# Nanobody mutations against a molybdopterin synthase sulfur carrier subunit

The target is the molybdopterin synthase sulfur carrier subunit of Leeuwenhoekiella aequorea.

Target sequence: MTITLKYFGQLAEVFETSEETRDLENINVTDLIKEISSGYDLDHIPYQIAVNQRIIDCNEQVNLNDGDTLALLPPFAGG

Starting nanobody, numbered sequentially like the target: QVQLQESGGGLVQAGGSLRLSCAASGRTSSIKIVGWFRQAPGKEREFVAAISLELGFTYDADSVKGRFAISRDNAKNTVYLQMNSLKPEDTAVYYCAAKIEDAMSTRPGEYDYWGQGTQVTVSS

A model of the two together, with the target as the first chain:
């Protein structure tokens, strides 16, 4: 399946791009984050995750479908 | 100046649906975030949902997640709150609020402009 990844704010600087696509098989958000963060120091950078523009909570189990967009964005203020 | 006007409130039976509208007028290009809040008698205003107008990101409170959806129509300067599977505990005055800083927030004190509110009453 094809997933679009979008990076906002500081995340775009870390990944050196604002957008990329990946062809993946049967993956949830947690596993995709582990895969794309391999080789990057994200442990000290706060961010939020959105699937198809809907911000998800850290405890939310979300499976990805073909054509979905995953976004990494700065955390919301006052949160 | 920005003016916000809510509409779409009313009386509905539990399990029903309503769609609230928030029409913005005035200097609407300055608005970055629109949120919905609600206040039941004797309670503090509670965050319901918010949307980033430029980027389209949305966030919903846990109490309404899966039942309510915030959306926008940029051509009409209007933000909507679709409310499905309504429960008596959703009964409240619903307020539309707008924020000029482009940073999502669940805190009422961070919003710059407020509508007058629309009553939603859910009967059992």

Every structure and every effect on binding described here is predicted by computation, not measured.

## The CDR2 and CDR3 loops

Problem: What does R107K in the binder's CDR3 do to the starting design?

Solution: It ranks about the same and is not kept. R107 rests against target G78 and hydrogen-bonds to its backbone, whereas lysine only grazes target G78 and G79. That hydrogen bond appears dispensable.

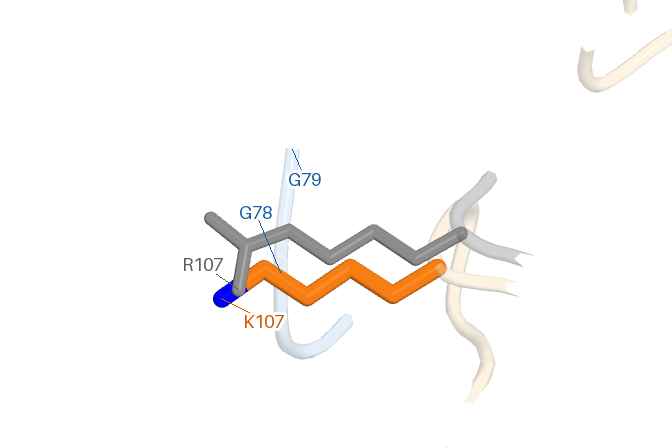
R107K beside target G78 and G79, with the old side chain gray, the new one orange and target residues blue. Throughout, dashed lines are the polar contacts of just the one model drawn; the text counts only contacts that most of the models share.

Problem: How does Y59T in CDR2 fare?

Solution: It scores far below the start and is dropped. Binder Y59 lies against target I55 and F76 and hydrogen-bonds to target D57. With threonine, the complex cannot be placed reliably, perhaps because so short a side chain cannot span those partners.

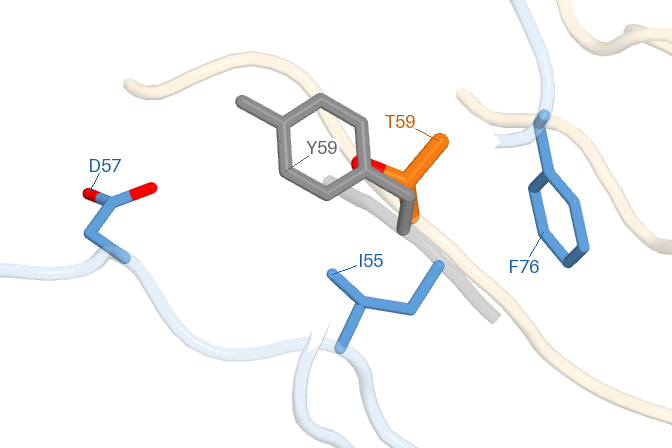
Y59T with target I55, D57 and F76.

Problem: What follows from K99R+E101G in CDR3?

Solution: The pair is predicted to strengthen binding and becomes the best design so far. Neither original residue holds a steady contact. Now binder R99 brushes target A77, G101 still makes no lasting contact, and binder Y59 additionally leans on target D57. This design cannot divide the credit between the mutations.

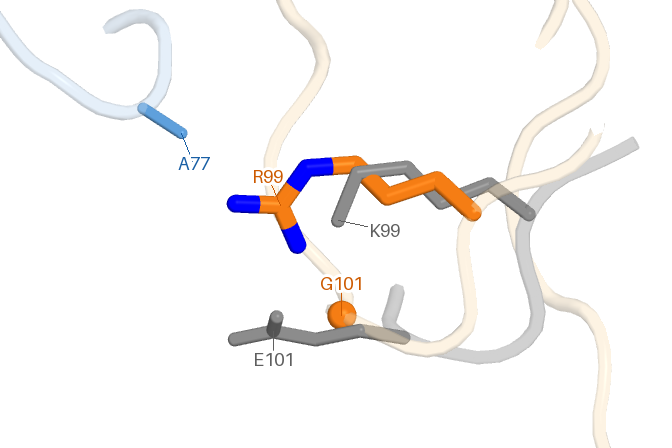
K99R+E101G with target A77.

Problem: How does M104W in CDR3 compare with the best design so far?

Solution: It comes out behind in the prediction, so methionine stays. M104 contacts target I55 and F76 and forms a backbone-to-backbone hydrogen bond with target A77. Tryptophan lies against F76 and A77 but loses I55 and the hydrogen bond. Binder A103 gains contact with target F76 while binder Y59 loses it, suggesting that the rigid, bulky ring disturbs a fit that flexible methionine allows.

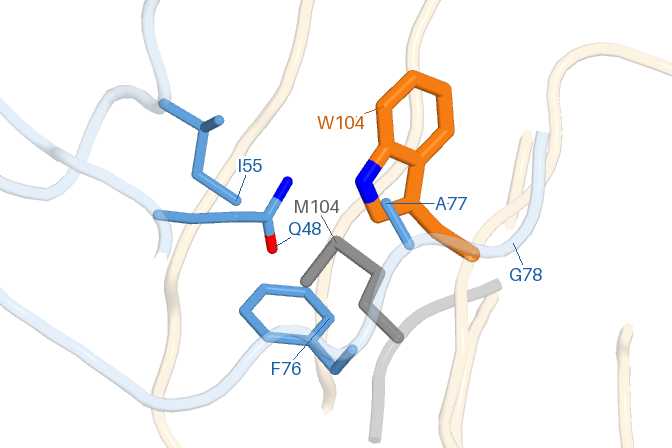
M104W with target Q48, I55, F76, A77 and G78.

## The target surfaces around F8 and A77

Problem: What is the effect of F57L in CDR2?

Solution: It ranks far worse and is discarded. Binder F57 nestles against target F8, A50, Q53, I55, A71 and L73, a mostly nonpolar patch. Leucine is also nonpolar, yet gives no dependable model of the complex. The patch probably needs the breadth of a flat ring.

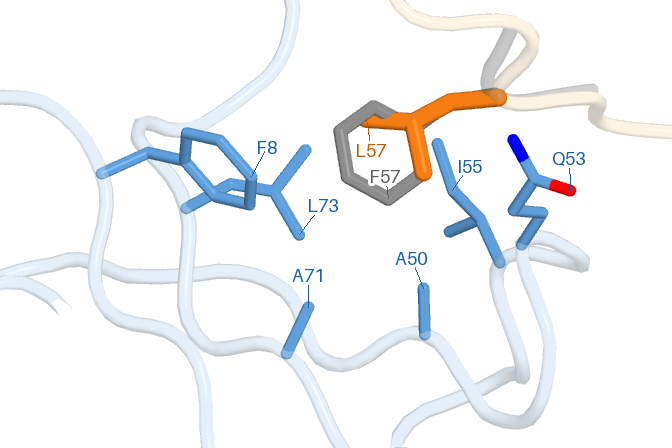
F57L with target F8, A50, Q53, I55, A71 and L73.

Problem: Where does R99Y+S105Y in CDR3 rank?

Solution: It is inferior by the score and is not kept. Binder R99 and S105 each brush target A77; Y99 has no steady contact, and Y105 only skims target A77 and G79. Binder F57 gains target F76, but binder Y59 loses its packing against target D57 and F76, and binder A103 loses target A77. The added rings may unsettle their neighbours, though neither can be blamed individually.

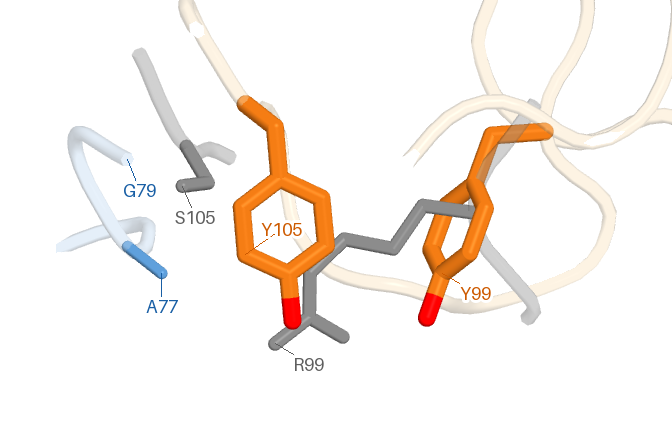
R99Y+S105Y with target A77 and G79.

Problem: What happens with F57H+A103V, in CDR2 and CDR3?

Solution: The pair is predicted to weaken binding greatly and is dropped. Binder F57 covered the nonpolar patch and A103 touched target A77, but the new complex is too uncertain to read. Histidine's smaller, polar ring plausibly suits that patch poorly, although valine's share is unknown.

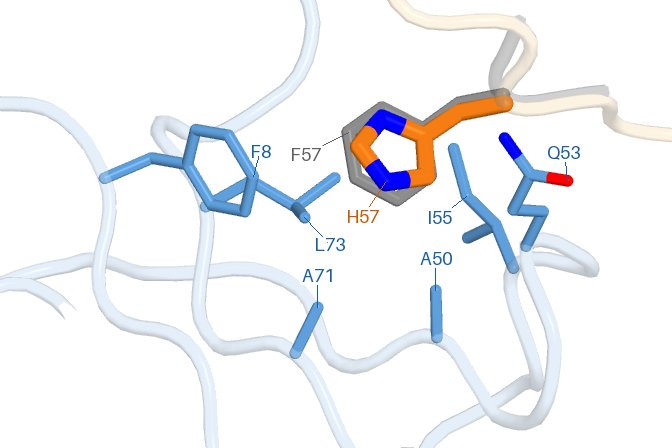
F57H with target F8, A50, Q53, I55, A71 and L73.

Problem: What does L55E in CDR2 do?

Solution: It scores far above the best design so far and replaces it. Glutamate gives up leucine's contact with target F8 but keeps the backbone hydrogen bond to target Q53. Elsewhere, binder T106 settles against target F76. No new salt bridge appears, and these contacts do not explain the size of the gain.

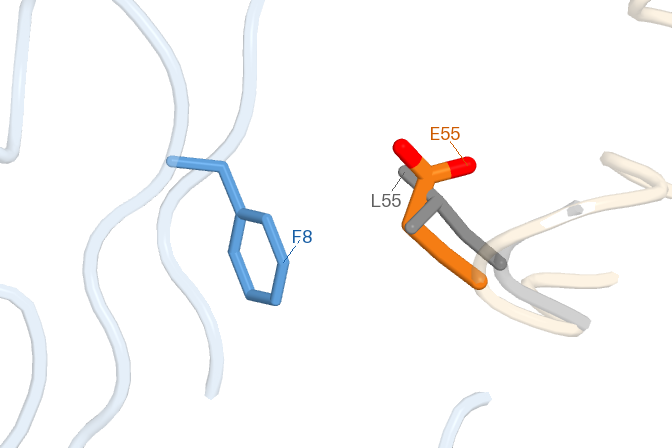
L55E with target F8.

## CDR2 and its CDR3 partners

Problem: How does Y59W+T106A, in CDR2 and CDR3, fare?

Solution: It comes out far behind and is rejected. Binder Y59 and T106 both touched target F76, with Y59 also reaching target I55 and D57; the mutant has no trustworthy placement. Tryptophan lacks tyrosine's hydroxyl and alanine offers less surface than threonine, so either could be responsible.

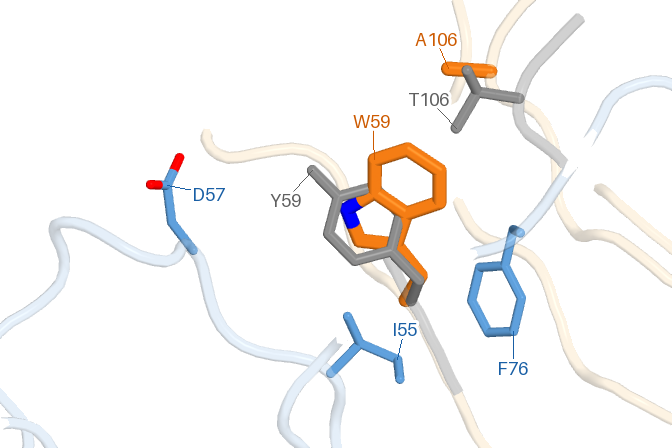
Y59W+T106A with target I55, D57 and F76.

Problem: What is the result of G56N+Y59D in CDR2?

Solution: It ranks far worse and is set aside, again without a reliable complex. Binder G56 only grazed target Q53, though glycine may help the loop turn. Aspartate removes the Y59 ring and could put a negative charge near target D57. The mutations are not separated, but every design replacing Y59 has scored far lower.

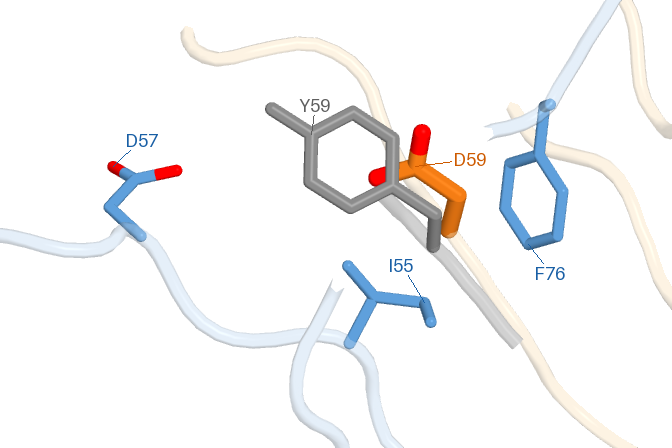
Y59D with target I55, D57 and F76.

Problem: What does the CDR3 reversion R99K do?

Solution: It is predicted to weaken binding sharply, so arginine stays. Lysine loses the light contact with target A77, and binder T106 leaves target F76. This single mutation shows that arginine matters in this design beyond its positive charge. Its broad guanidinium group may support the shape of CDR3, since its direct contact seems too faint to explain the drop.

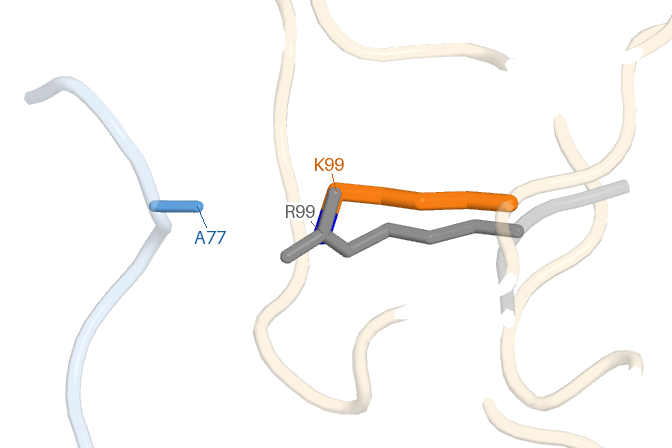
R99K with target A77.

Problem: How does F57Y+T58I in CDR2 compare?

Solution: It scores level with the best design so far and is not adopted. Binder Y57 keeps phenylalanine's partners except target I55. Binder I58 retains threonine's backbone hydrogen bonds with target Q53 and I55 and adds contact with target R54. Keeping a six-membered ring and the backbone pairing seems sufficient, although opposing effects could be cancelling.

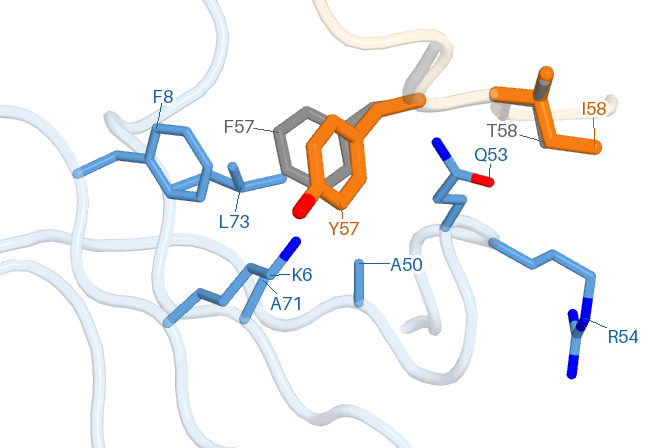
F57Y+T58I with target K6, F8, A50, Q53, R54, A71 and L73.

## CDR3 and the surroundings of the interface

Problem: What does A103L in CDR3 change?

Solution: It is superior by the score and becomes the best design so far. Alanine touches target A77, while leucine keeps that contact and extends to target P74. The longer nonpolar side chain probably helps by covering the proline ring.

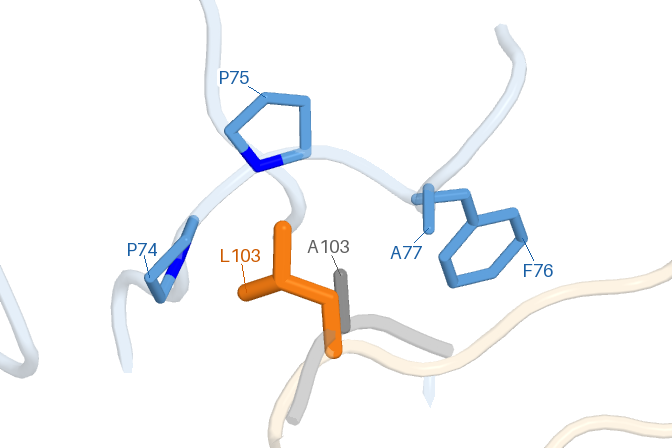
A103L with target P74, P75, F76 and A77.

Problem: How does P108L in CDR3 rank?

Solution: It ranks about the same and is not kept. Neither residue steadily contacts the target, and the loop apparently does not depend on proline's rigidity here.

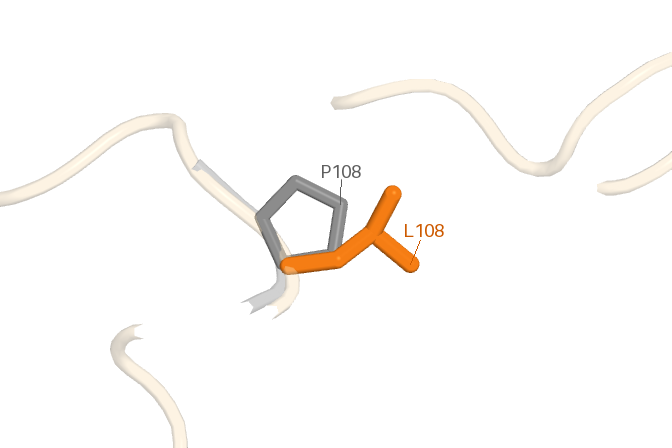
P108L, with no target residue close enough to draw.

Problem: What is the effect of K32G in CDR1?

Solution: Predicted binding is essentially unchanged, and lysine stays. Neither residue engages the target, which probably explains why losing the whole charged side chain matters so little.

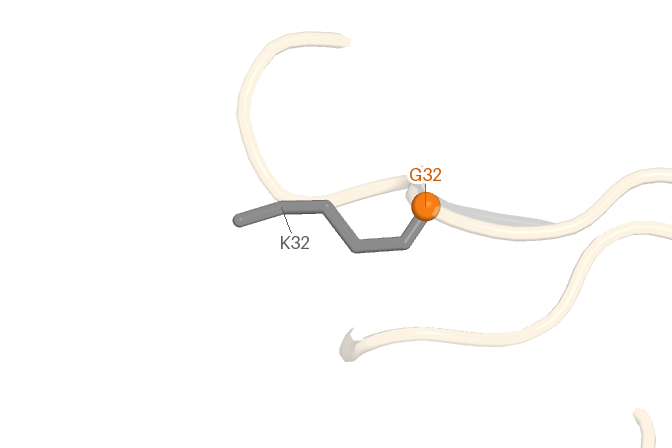
K32G, with no target residue near enough to show.

Problem: What follows from S52T in CDR2?

Solution: It scores below the best design so far and is dropped. Neither residue holds a target contact, yet binder S105 loses both its packing against target A77 and its hydrogen bond to that residue's backbone. Threonine's extra methyl group may nudge CDR3 indirectly.

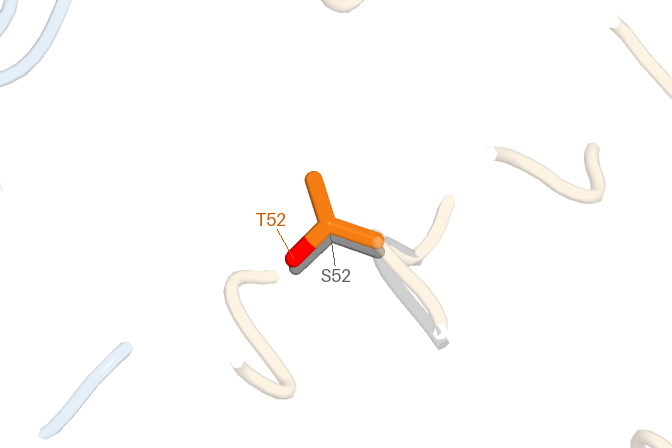
S52T, with no target residue within drawing range.

Problem: What does I33V in CDR1 do?

Solution: It comes out even in the prediction and is not carried forward. The mutation trims a little nonpolar bulk at a position with no lasting target contact before or after.

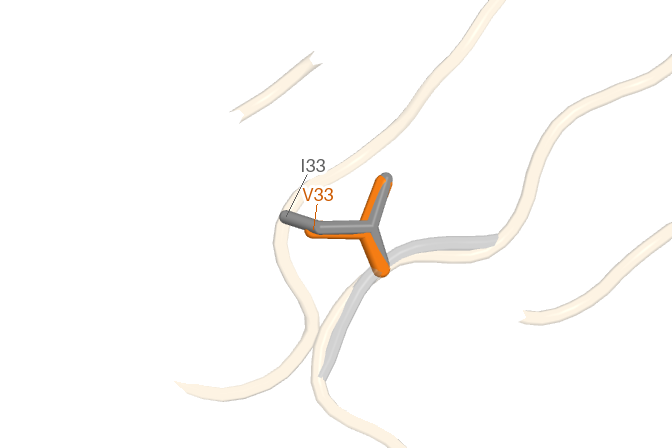
I33V, with no target residue close enough to show.

Problem: How does I100L+P108L in CDR3 fare?

Solution: It ties with the best design so far, which is retained. Neither position steadily touches the target in either form. Since P108L alone was neutral, I100L also appears to matter little.

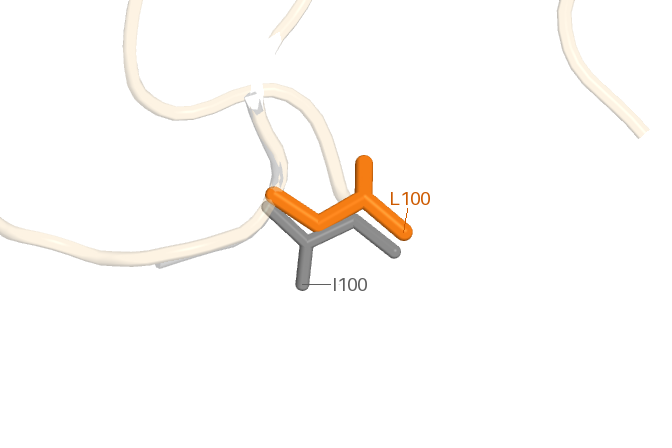
I100L, with no target residue near enough to draw.

## The whole interface

The best design overall carries L55E+K99R+E101G+A103L. It ranks far better than the start, and its interface is predicted with confidence.

Final sequence: QVQLQESGGGLVQAGGSLRLSCAASGRTSSIKIVGWFRQAPGKEREFVAAISLEEGFTYDADSVKGRFAISRDNAKNTVYLQMNSLKPEDTAVYYCAARIGDLMSTRPGEYDYWGQGTQVTVSS

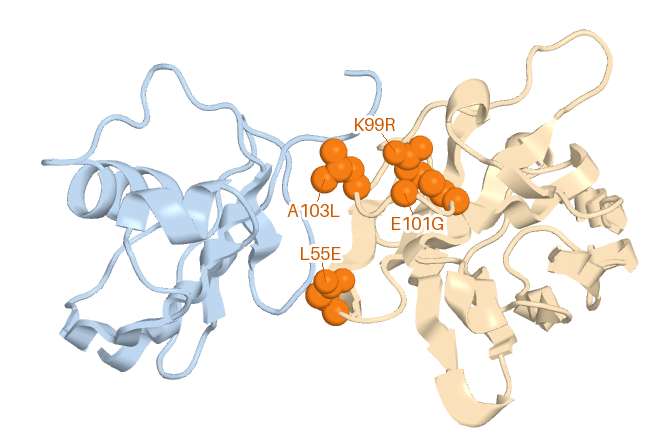
The final complex, with the target pale blue, the binder pale orange and the side chains that differ from the start as orange spheres.

In CDR2, the predictions favor phenylalanine at binder position 57, over the patch around target F8, A50, A71 and L73; tyrosine is tolerated alongside T58I. Binder position 58 contributes backbone pairing with target Q53 and I55. At binder position 59 they favor tyrosine, which contacts target I55 and F76 and hydrogen-bonds to target D57. Glutamate is preferred to leucine at binder position 55, for unclear reasons. From the framework, binder K65 forms salt bridges with target D57 and E60, though it was never varied.

In CDR3, the predictions favor nonpolar side chains along the target's C-terminal loop: binder L103 against target P74 and A77, and flexible M104 against target F76 and nearby I55. Binder S105 and T106 add contacts with target A77 and F76 respectively, and arginine is preferred at binder position 99 despite its faint contact.

The predictions argue against giving up the six-membered ring at binder position 57, replacing Y59 or R99, and adding bulk through M104W or S52T. The mutations tried at binder positions 32, 33, 100, 107 and 108 make little predicted difference.